Editing a minibinder against a Eubacteriales phosphoesterase

The surface that the binder covers lies near the C-terminal end of the target, a phosphoesterase from Eubacteriales. It consists mostly of beta strands, with a short loop between the last two. A 64-residue minibinder lays its first helix across this surface and pairs its first strand with the target's final strand.

The target sequence, which may be one domain of the protein, is: MKMIVTSDSHGNSGGLFDIIEKHIDDASLFVNLGDCNSGRDLENAKLYFESRLNLICVSGNCDFSGNAPDEQSIRFAGKKVLLCHGHTYRVKFGLYDYQSKAEKEGADIALYGHTHTPCVEYKNGIYYFNPGAVRDGVYGIVDVTKAGIVCFNAKI

The starting binder is: SERADAIELFRLALRILEEYGRGRPVTILFPLPGEPDAIRVVARSDREFRERRAELERLLRAAQ

Predicted complex (target, then binder):
Amino acid sequence: MKMIVTSDSHGNSGGLFDIIEKHIDDASLFVNLGDCNSGRDLENAKLYFESRLNLICVSGNCDFSGNAPDEQSIRFAGKKVLLCHGHTYRVKFGLYDYQSKAEKEGADIALYGHTHTPCVEYKNGIYYFNPGAVRDGVYGIVDVTKAGIVCFNAKI
Amino acid sequence: SERADAIELFRLALRILEEYGRGRPVTILFPLPGEPDAIRVVARSDREFRERRAELERLLRAAQ
Repeated sequence: MKMIVTSDSHGNSGGLFDIIEKHIDDASLFVNLGDCNSGRDLENAKLYFESRLNLICVSGNCDFSGNAPDEQSIRFAGKKVLLCHGHTYRVKFGLYDYQSKAEKEGADIALYGHTHTPCVEYKNGIYYFNPGAVRDGVYGIVDVTKAGIVCFNAKI
Repeated sequence: SERADAIELFRLALRILEEYGRGRPVTILFPLPGEPDAIRVVARSDREFRERRAELERLLRAAQ
């Protein structure tokens, strides 16, 4: 099962739309990690793609009027996935607080944004994955297979 | 089996590299069954793309 992970579009509405359009027919889930025009671009995508778009969102530090929570936990292909923008765990200063949270929760995958830096790390059985910034033309893909989990960053 | 899973992951990594790594940077992370660490594939240039592809092809052959 394939998950598309986007974050930090910061007004690159066209880039966000292009990513969704590219993957709409083969992705099982779209996850947005915040700082995406307070959710307006995501609402426009929901209107355009309608029921084809399976989307889960969290709010970033620049999202002033959105209704999405600051963090969320989901199940995806039998894996426990944590979602946050990262500002509440101070990820710009290191991952210690977020790693403590992910270990306590028994997460398989911990997604974060905020730094605009694409990053894939594996520690103590947990994937820590930052998709990078849509502003910079970068996003992430998580492919959960019977054989294992593959995380990668991709450029538009 | 662990061997069959590794073969499948190497094949998937090769497909990802071919689709997303041509002319554009890509970073891939995946575990191997029975290994304590994950495999990281980073290709930021045509040279790195060719080197990473050859390495993945070698690993796939050795596992088969």

Every structure and every effect on binding described here is computed, not measured. Each step edits the best design so far, called the template, and is judged against it. Edits are always made in the binder.

Step 1 is V26N/R40N. V26, in the binder's first strand, only grazes target F152 and N153. R40, in the second strand, forms a salt bridge with target E121 and a hydrogen bond to the backbone of V120. Predicted affinity decreases sharply, and the starting design remains the template. The model cannot place the variant reliably, so there are no new contacts to read. Asparagine is a poor strand former and carries no charge, so the pair may unsettle the binder's sheet, cost it an attraction to the target, or both.

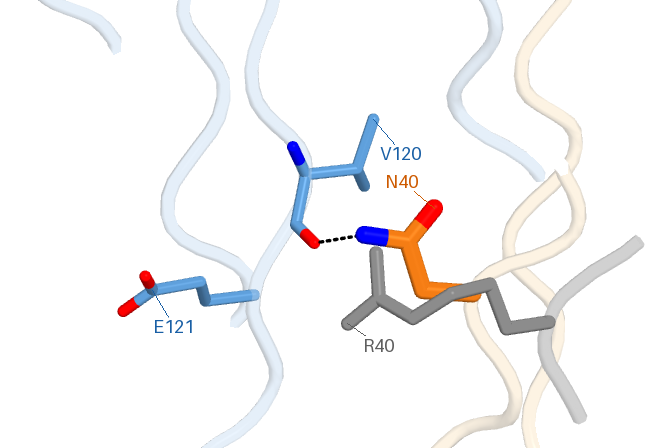
R40N is shown with target V120 and E121, with the old side chain in gray, the new one in orange and target residues in blue. Throughout, dashed lines are the polar contacts of just the one model drawn; some don't hold up in repeat predictions, and the text doesn't count them.

Step 2 is R24K, in the loop after the binder's first helix. The arginine rests on target K155 and hydrogen bonds to its backbone. The edit is predicted to boost binding, and the variant becomes the template. The lysine gives up that hydrogen bond but lies against both target K155 and I156, while binder P31 gains contact with target Y122. A slimmer side chain with the same charge may fit the end of the target strand more closely.

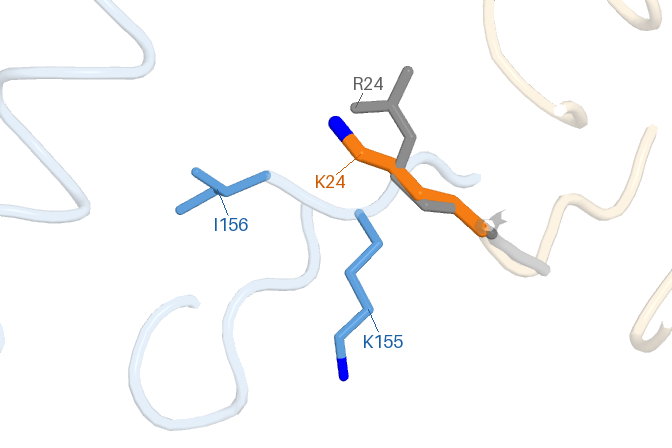
R24K is shown with target K155 and I156.

Step 3 is E18D, at a position in the first helix that has no lasting contact with the target. Predicted affinity is about the same, so E18 stays. The aspartate makes no steady contact either, and shortening an acidic side chain away from the interface probably changes little that the target encounters.

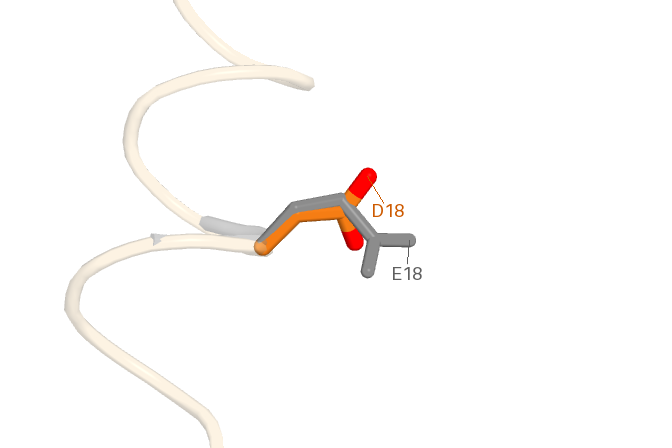
E18D is shown with no target residue near enough to be drawn.

Step 4 is P31V/S45N. P31, in the loop after the first strand, sits against target Y122 and Y127, whereas S45, in another loop, has no regular partner on the target. This variant is much more likely to bind, by the model, and both edits enter the template. V31 keeps both tyrosine contacts and adds a hydrogen bond from its backbone to Y127, while N45 stays clear of the interface. Binder L12 gains target D143 and binder I16 gains target V150, though binder L29 loses target Y122. Proline lacks a backbone NH and restricts the chain, so replacing it may let the loop settle against the target. That is a plausible reading, but neither edit is tested alone.

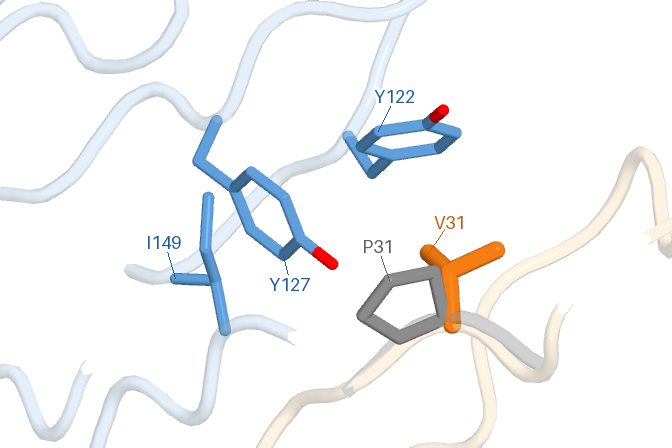
P31V is shown with target Y122, Y127 and I149.

Step 5 is P25A, which replaces a loop proline that leans on target K155. The edit is predicted to leave binding essentially unchanged, and it is not kept. Alanine only brushes target N153 and K155, which suggests that the proline's closer contact contributes little.

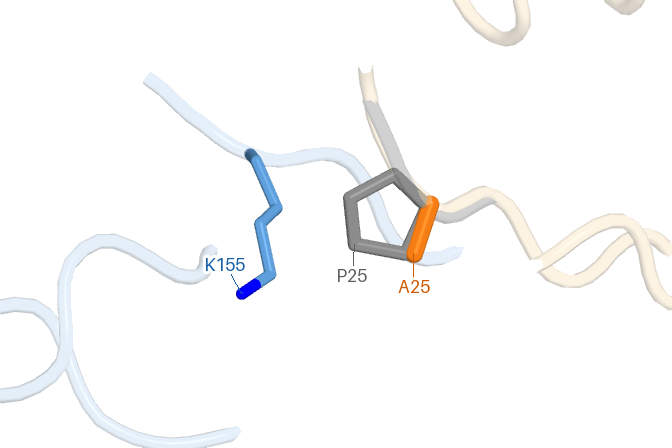
P25A is shown with target K155.

Step 6 is L29A, in the first strand. The leucine side chain covers target V120, E121 and Y127, and its backbone hydrogen bonds to that of C151. Predicted affinity holds steady, and the template keeps L29. Alanine retains the backbone bond and, of the other contacts, only V120. Binder L12 also loses target D143, and binder R40 loses its salt bridge. The strand pairing, which does not need a large side chain, probably matters most at this position.

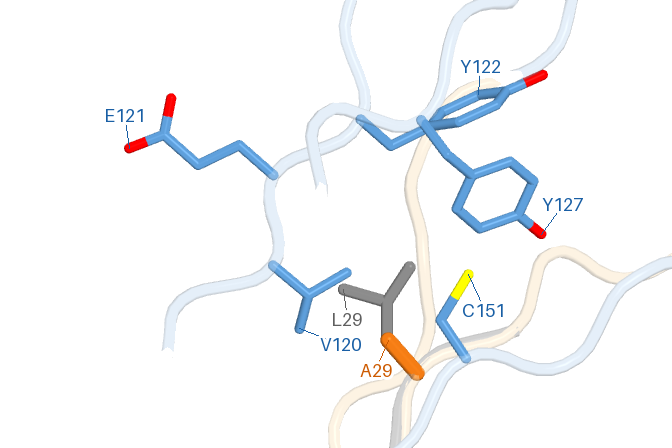
L29A is shown with target V120, E121, Y122, Y127 and C151.

Step 7 is L29F/V31R. It alters the same leucine, on target V120, E121 and Y127, together with the valine that touches both target tyrosines and makes a backbone bond to Y127. By the model, the variant is about as likely to bind as the template, which stands. F29 adds target Y122 and preserves the pairing with C151. R31 touches both tyrosines and hydrogen bonds to Y122, but lacks the backbone bond to Y127. Elsewhere, binder I16, A38 and R40 lose, respectively, target V150, Y122 and the E121 salt bridge. The gains and losses may simply cancel.

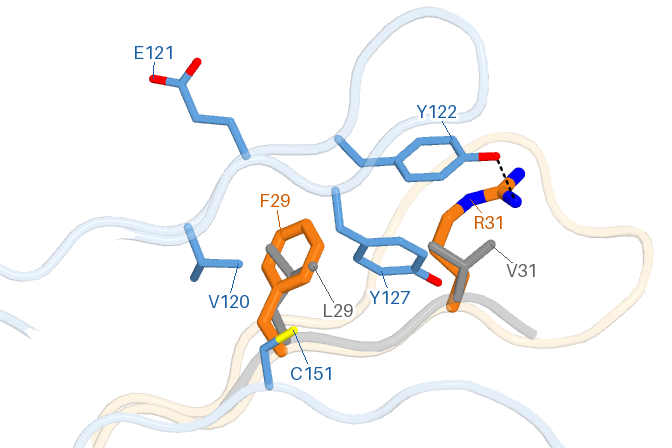
L29F/V31R is shown with target V120, E121, Y122, Y127 and C151.

Step 8 is V26P, at the strand valine that lightly touches target F152 and N153. The edit is predicted to impair binding severely and is discarded. The proline does press on F152, and binder T27 gains target V120. However, binder Y20 loses target H23, K24 loses target I156, and P25 loses target K155. Proline's constrained backbone likely distorts the start of the strand and shifts the preceding loop, so a closer local contact comes at its neighbors' expense.

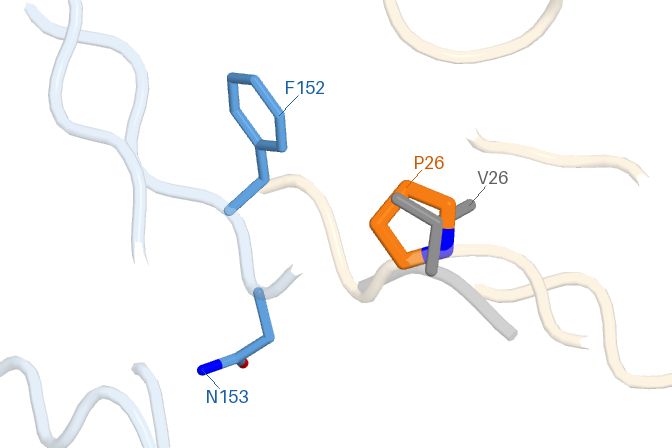
V26P is shown with target F152 and N153.

Step 9 is V26I/D37E. V26 again has only its glancing contact with target F152 and N153, and the loop residue D37 has no steady contact. Predicted affinity scarcely moves, and neither edit is retained. I26 grazes the same two residues, and E37 remains off the interface. Isoleucine, like valine, is hydrophobic and branched at the beta carbon, so it probably supports the strand equally well.

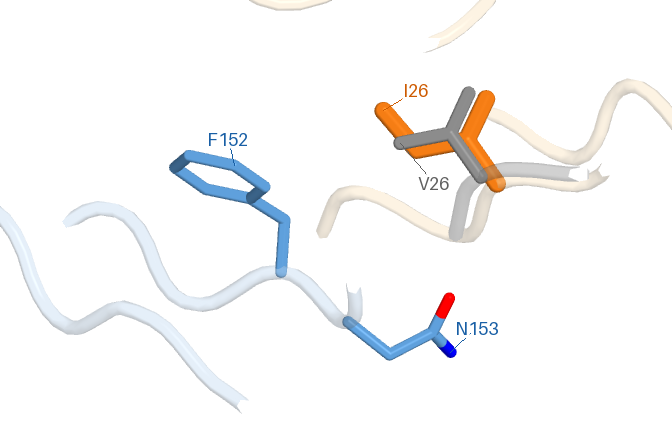
V26I is shown with target F152 and N153.

Step 10 is Y20F/F30R. Y20, late in the first helix, nestles among target H23, I141, F152 and A154, while F30, in the first strand, lies on target V150. Predicted affinity is far lower, and the template is unchanged. No dependable bound arrangement emerges. One edit removes a hydroxyl and the other puts a charge against a hydrophobic residue. The second looks more disruptive, but this step alone cannot separate them.

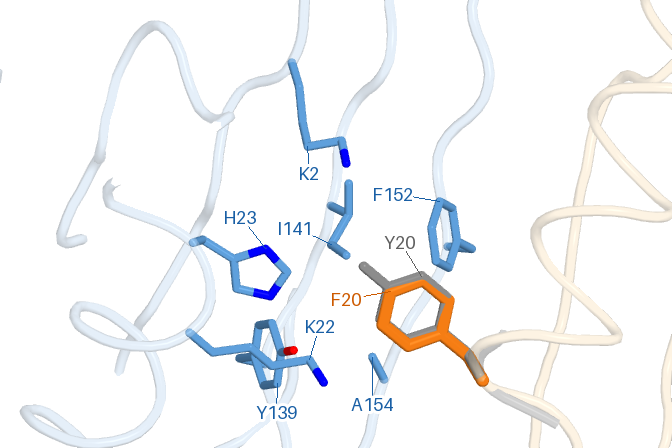
Y20F is shown with target residues including H23, I141, F152 and A154.

Step 11 is Y20F by itself, changing the tyrosine that contacts target H23, I141, F152 and A154. It is predicted to have little effect on binding, so Y20 stays. Phenylalanine keeps all those contacts and adds target K22. The ring therefore seems to matter more than the hydroxyl. This also points to F30R as the main cause of the loss in step 10, probably because arginine suits the nonpolar surroundings of target V150 poorly.

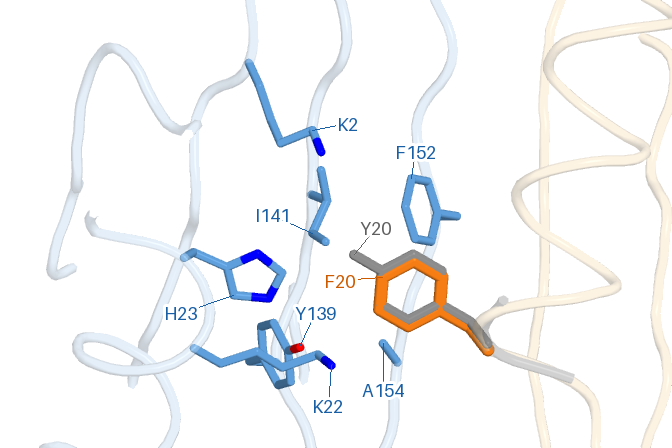
Y20F on its own is shown with target residues including K22, H23, I141, F152 and A154.

Step 12 is I16M/Y20P, two edits a turn apart in the first helix. I16 lies across target V150 and F152, and Y20 occupies the adjoining patch of H23, I141, F152 and A154. The pair is predicted to diminish binding greatly and is dropped. The model finds no convincing placement for the binder. Proline removes the aromatic ring and interrupts helical hydrogen bonding, which makes it the likelier cause, although a contribution from methionine cannot be excluded.

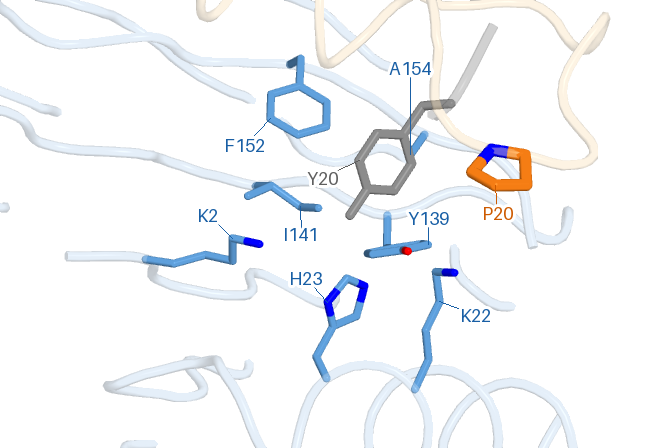
Y20P, with the variant laid onto the template's pose, is shown with target residues including H23, I141, F152 and A154.

Step 13 is L12R, at a helix leucine that touches target D143 and V150. Predicted affinity stays roughly level, and L12 is retained. The arginine leaves V150, lies along target D143 and T145, and forms a salt bridge with D143. This position borders both polar and nonpolar surface, so the charge pair may just compensate for the lost hydrophobic contact.

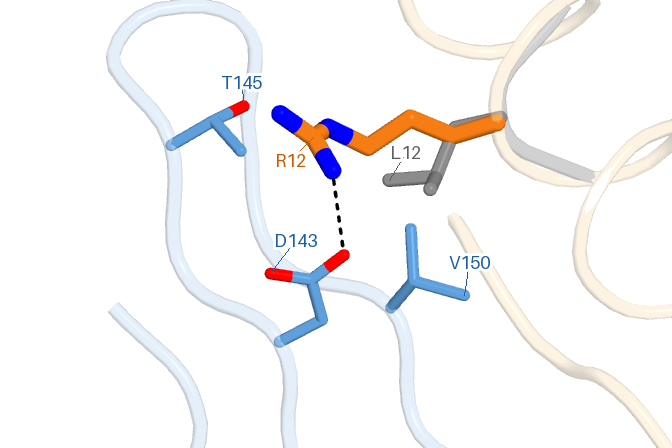
L12R is shown with target D143, T145 and V150.

Step 14 is Y20L, which again replaces the ring sitting among target H23, I141, F152 and A154. The variant is less likely to bind, by the model, and is set aside. Leucine reaches only F152, and binder I16 loses target V150. Taken with Y20F, this suggests that hydrophobicity is not enough here and that the patch needs the length and flat face of an aromatic side chain.

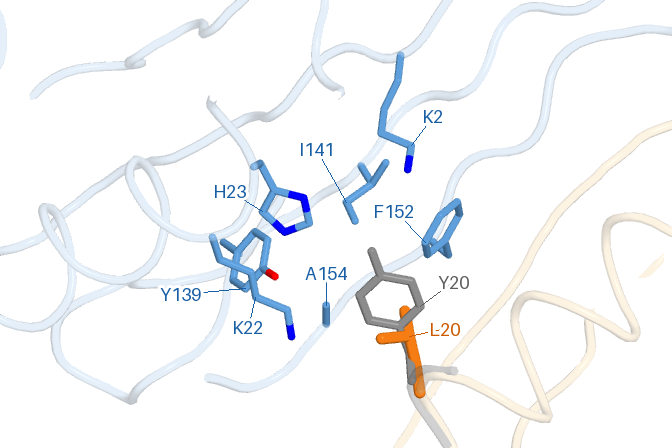
Y20L is shown with target residues including H23, I141, F152 and A154.

Step 15 is I16W, at the helix isoleucine spanning target V150 and F152. Predicted affinity decreases, so the template keeps I16. Tryptophan still touches F152, but it trades V150 for contact and a hydrogen bond with target D143. Binder L12 meanwhile exchanges target D143 for T145. The large ring probably fits poorly where isoleucine sat, and the new hydrogen bond does not appear to make up for that.

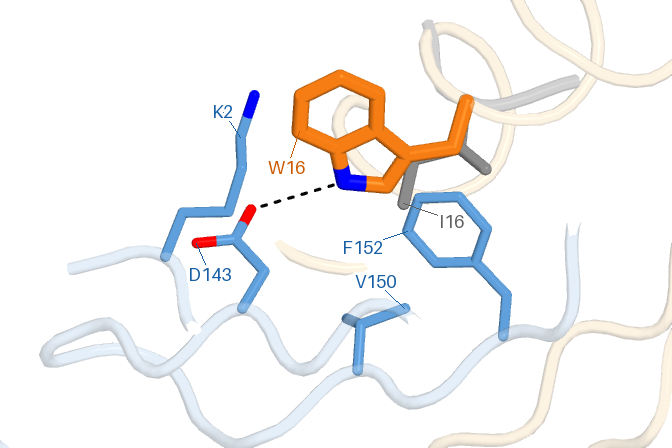
I16W is shown with target K2, D143, V150 and F152.

Step 16 is Y20R/L29A. Y20 contacts target H23, I141, F152 and A154, while L29 covers target V120, E121 and Y127 and pairs with C151. The edits are predicted to impair binding and are not carried forward. R20 hydrogen bonds to target Y139, but gives up the tyrosine's contacts and brings its positive charge near target K22. A29 keeps only V120 and the pairing. Binder L12, I16 and K24 lose target D143, V150 and I156, respectively. Since L29A alone made little difference, the arginine is the probable cause, through lost packing and charge repulsion.

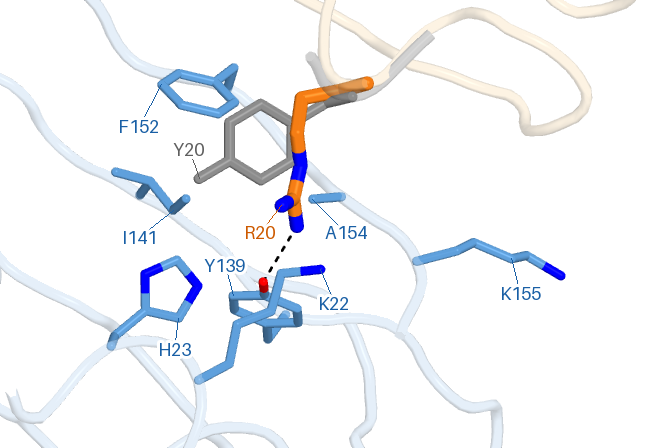
Y20R is shown with target residues including K22, H23, Y139, I141 and F152.

Step 17 is R40Q, which replaces the arginine bonded to target E121 and to the backbone of V120. Predicted affinity is nearly unchanged, and R40 stays. Glutamine loses both interactions and merely skims V120, so those bonds appear dispensable. In hindsight, V26N is the stronger suspect in step 1, though it is never tested alone and asparagine at position 40 need not behave like glutamine.

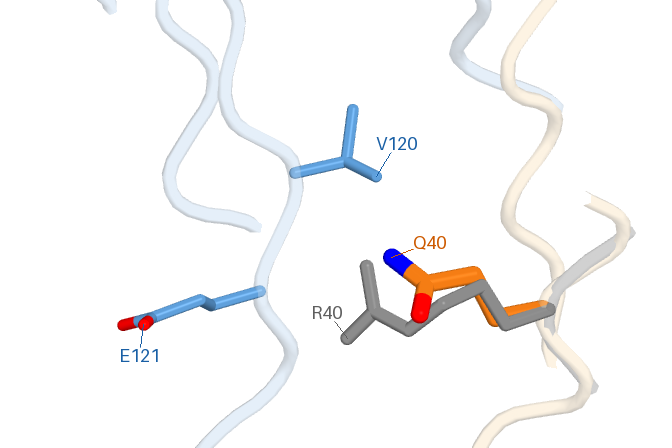
R40Q is shown with target V120 and E121.

The best design overall is the template from step 4, which carries R24K/P31V/S45N. Its predicted affinity is far higher than that of the starting binder, and its interface is modelled with confidence.

Its sequence is: SERADAIELFRLALRILEEYGRGKPVTILFVLPGEPDAIRVVARNDREFRERRAELERLLRAAQ

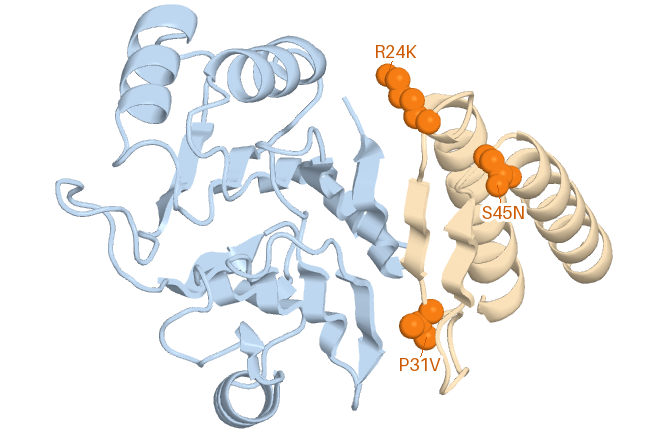
The whole final complex is shown with the target in pale blue, the binder in pale orange and the side chains that differ from the start as orange spheres.

For this target, the predictions favor a paired strand beside a hydrophobic helix face. The backbones of binder T27 and L29 bond to target N153 and C151, with I28 on target F152 and F30 on target V150. Position 30 appears to need a nonpolar side chain, and position 26 a strand former such as valine or isoleucine. On the helix, the model prefers an aromatic ring at position 20, against target H23, I141, F152 and A154, and isoleucine over tryptophan at position 16. Binder D5, E8 and L9 also meet the target loop at A147, but their preferences are untested.

In the loops, the predictions favor lysine over arginine at position 24, beside target K155 and I156, and valine at position 31, beside target Y122 and Y127, although that valine's benefit is seen only together with N45. Positions 12, 25, 29 and 40 tolerate the changes tried, and gaining or losing a salt bridge at 12 or 40 makes little predicted difference. The changes to avoid, by the model, are proline at 26 and probably at 20, leucine or arginine at 20, tryptophan at 16, arginine at 30 and possibly asparagine at 26.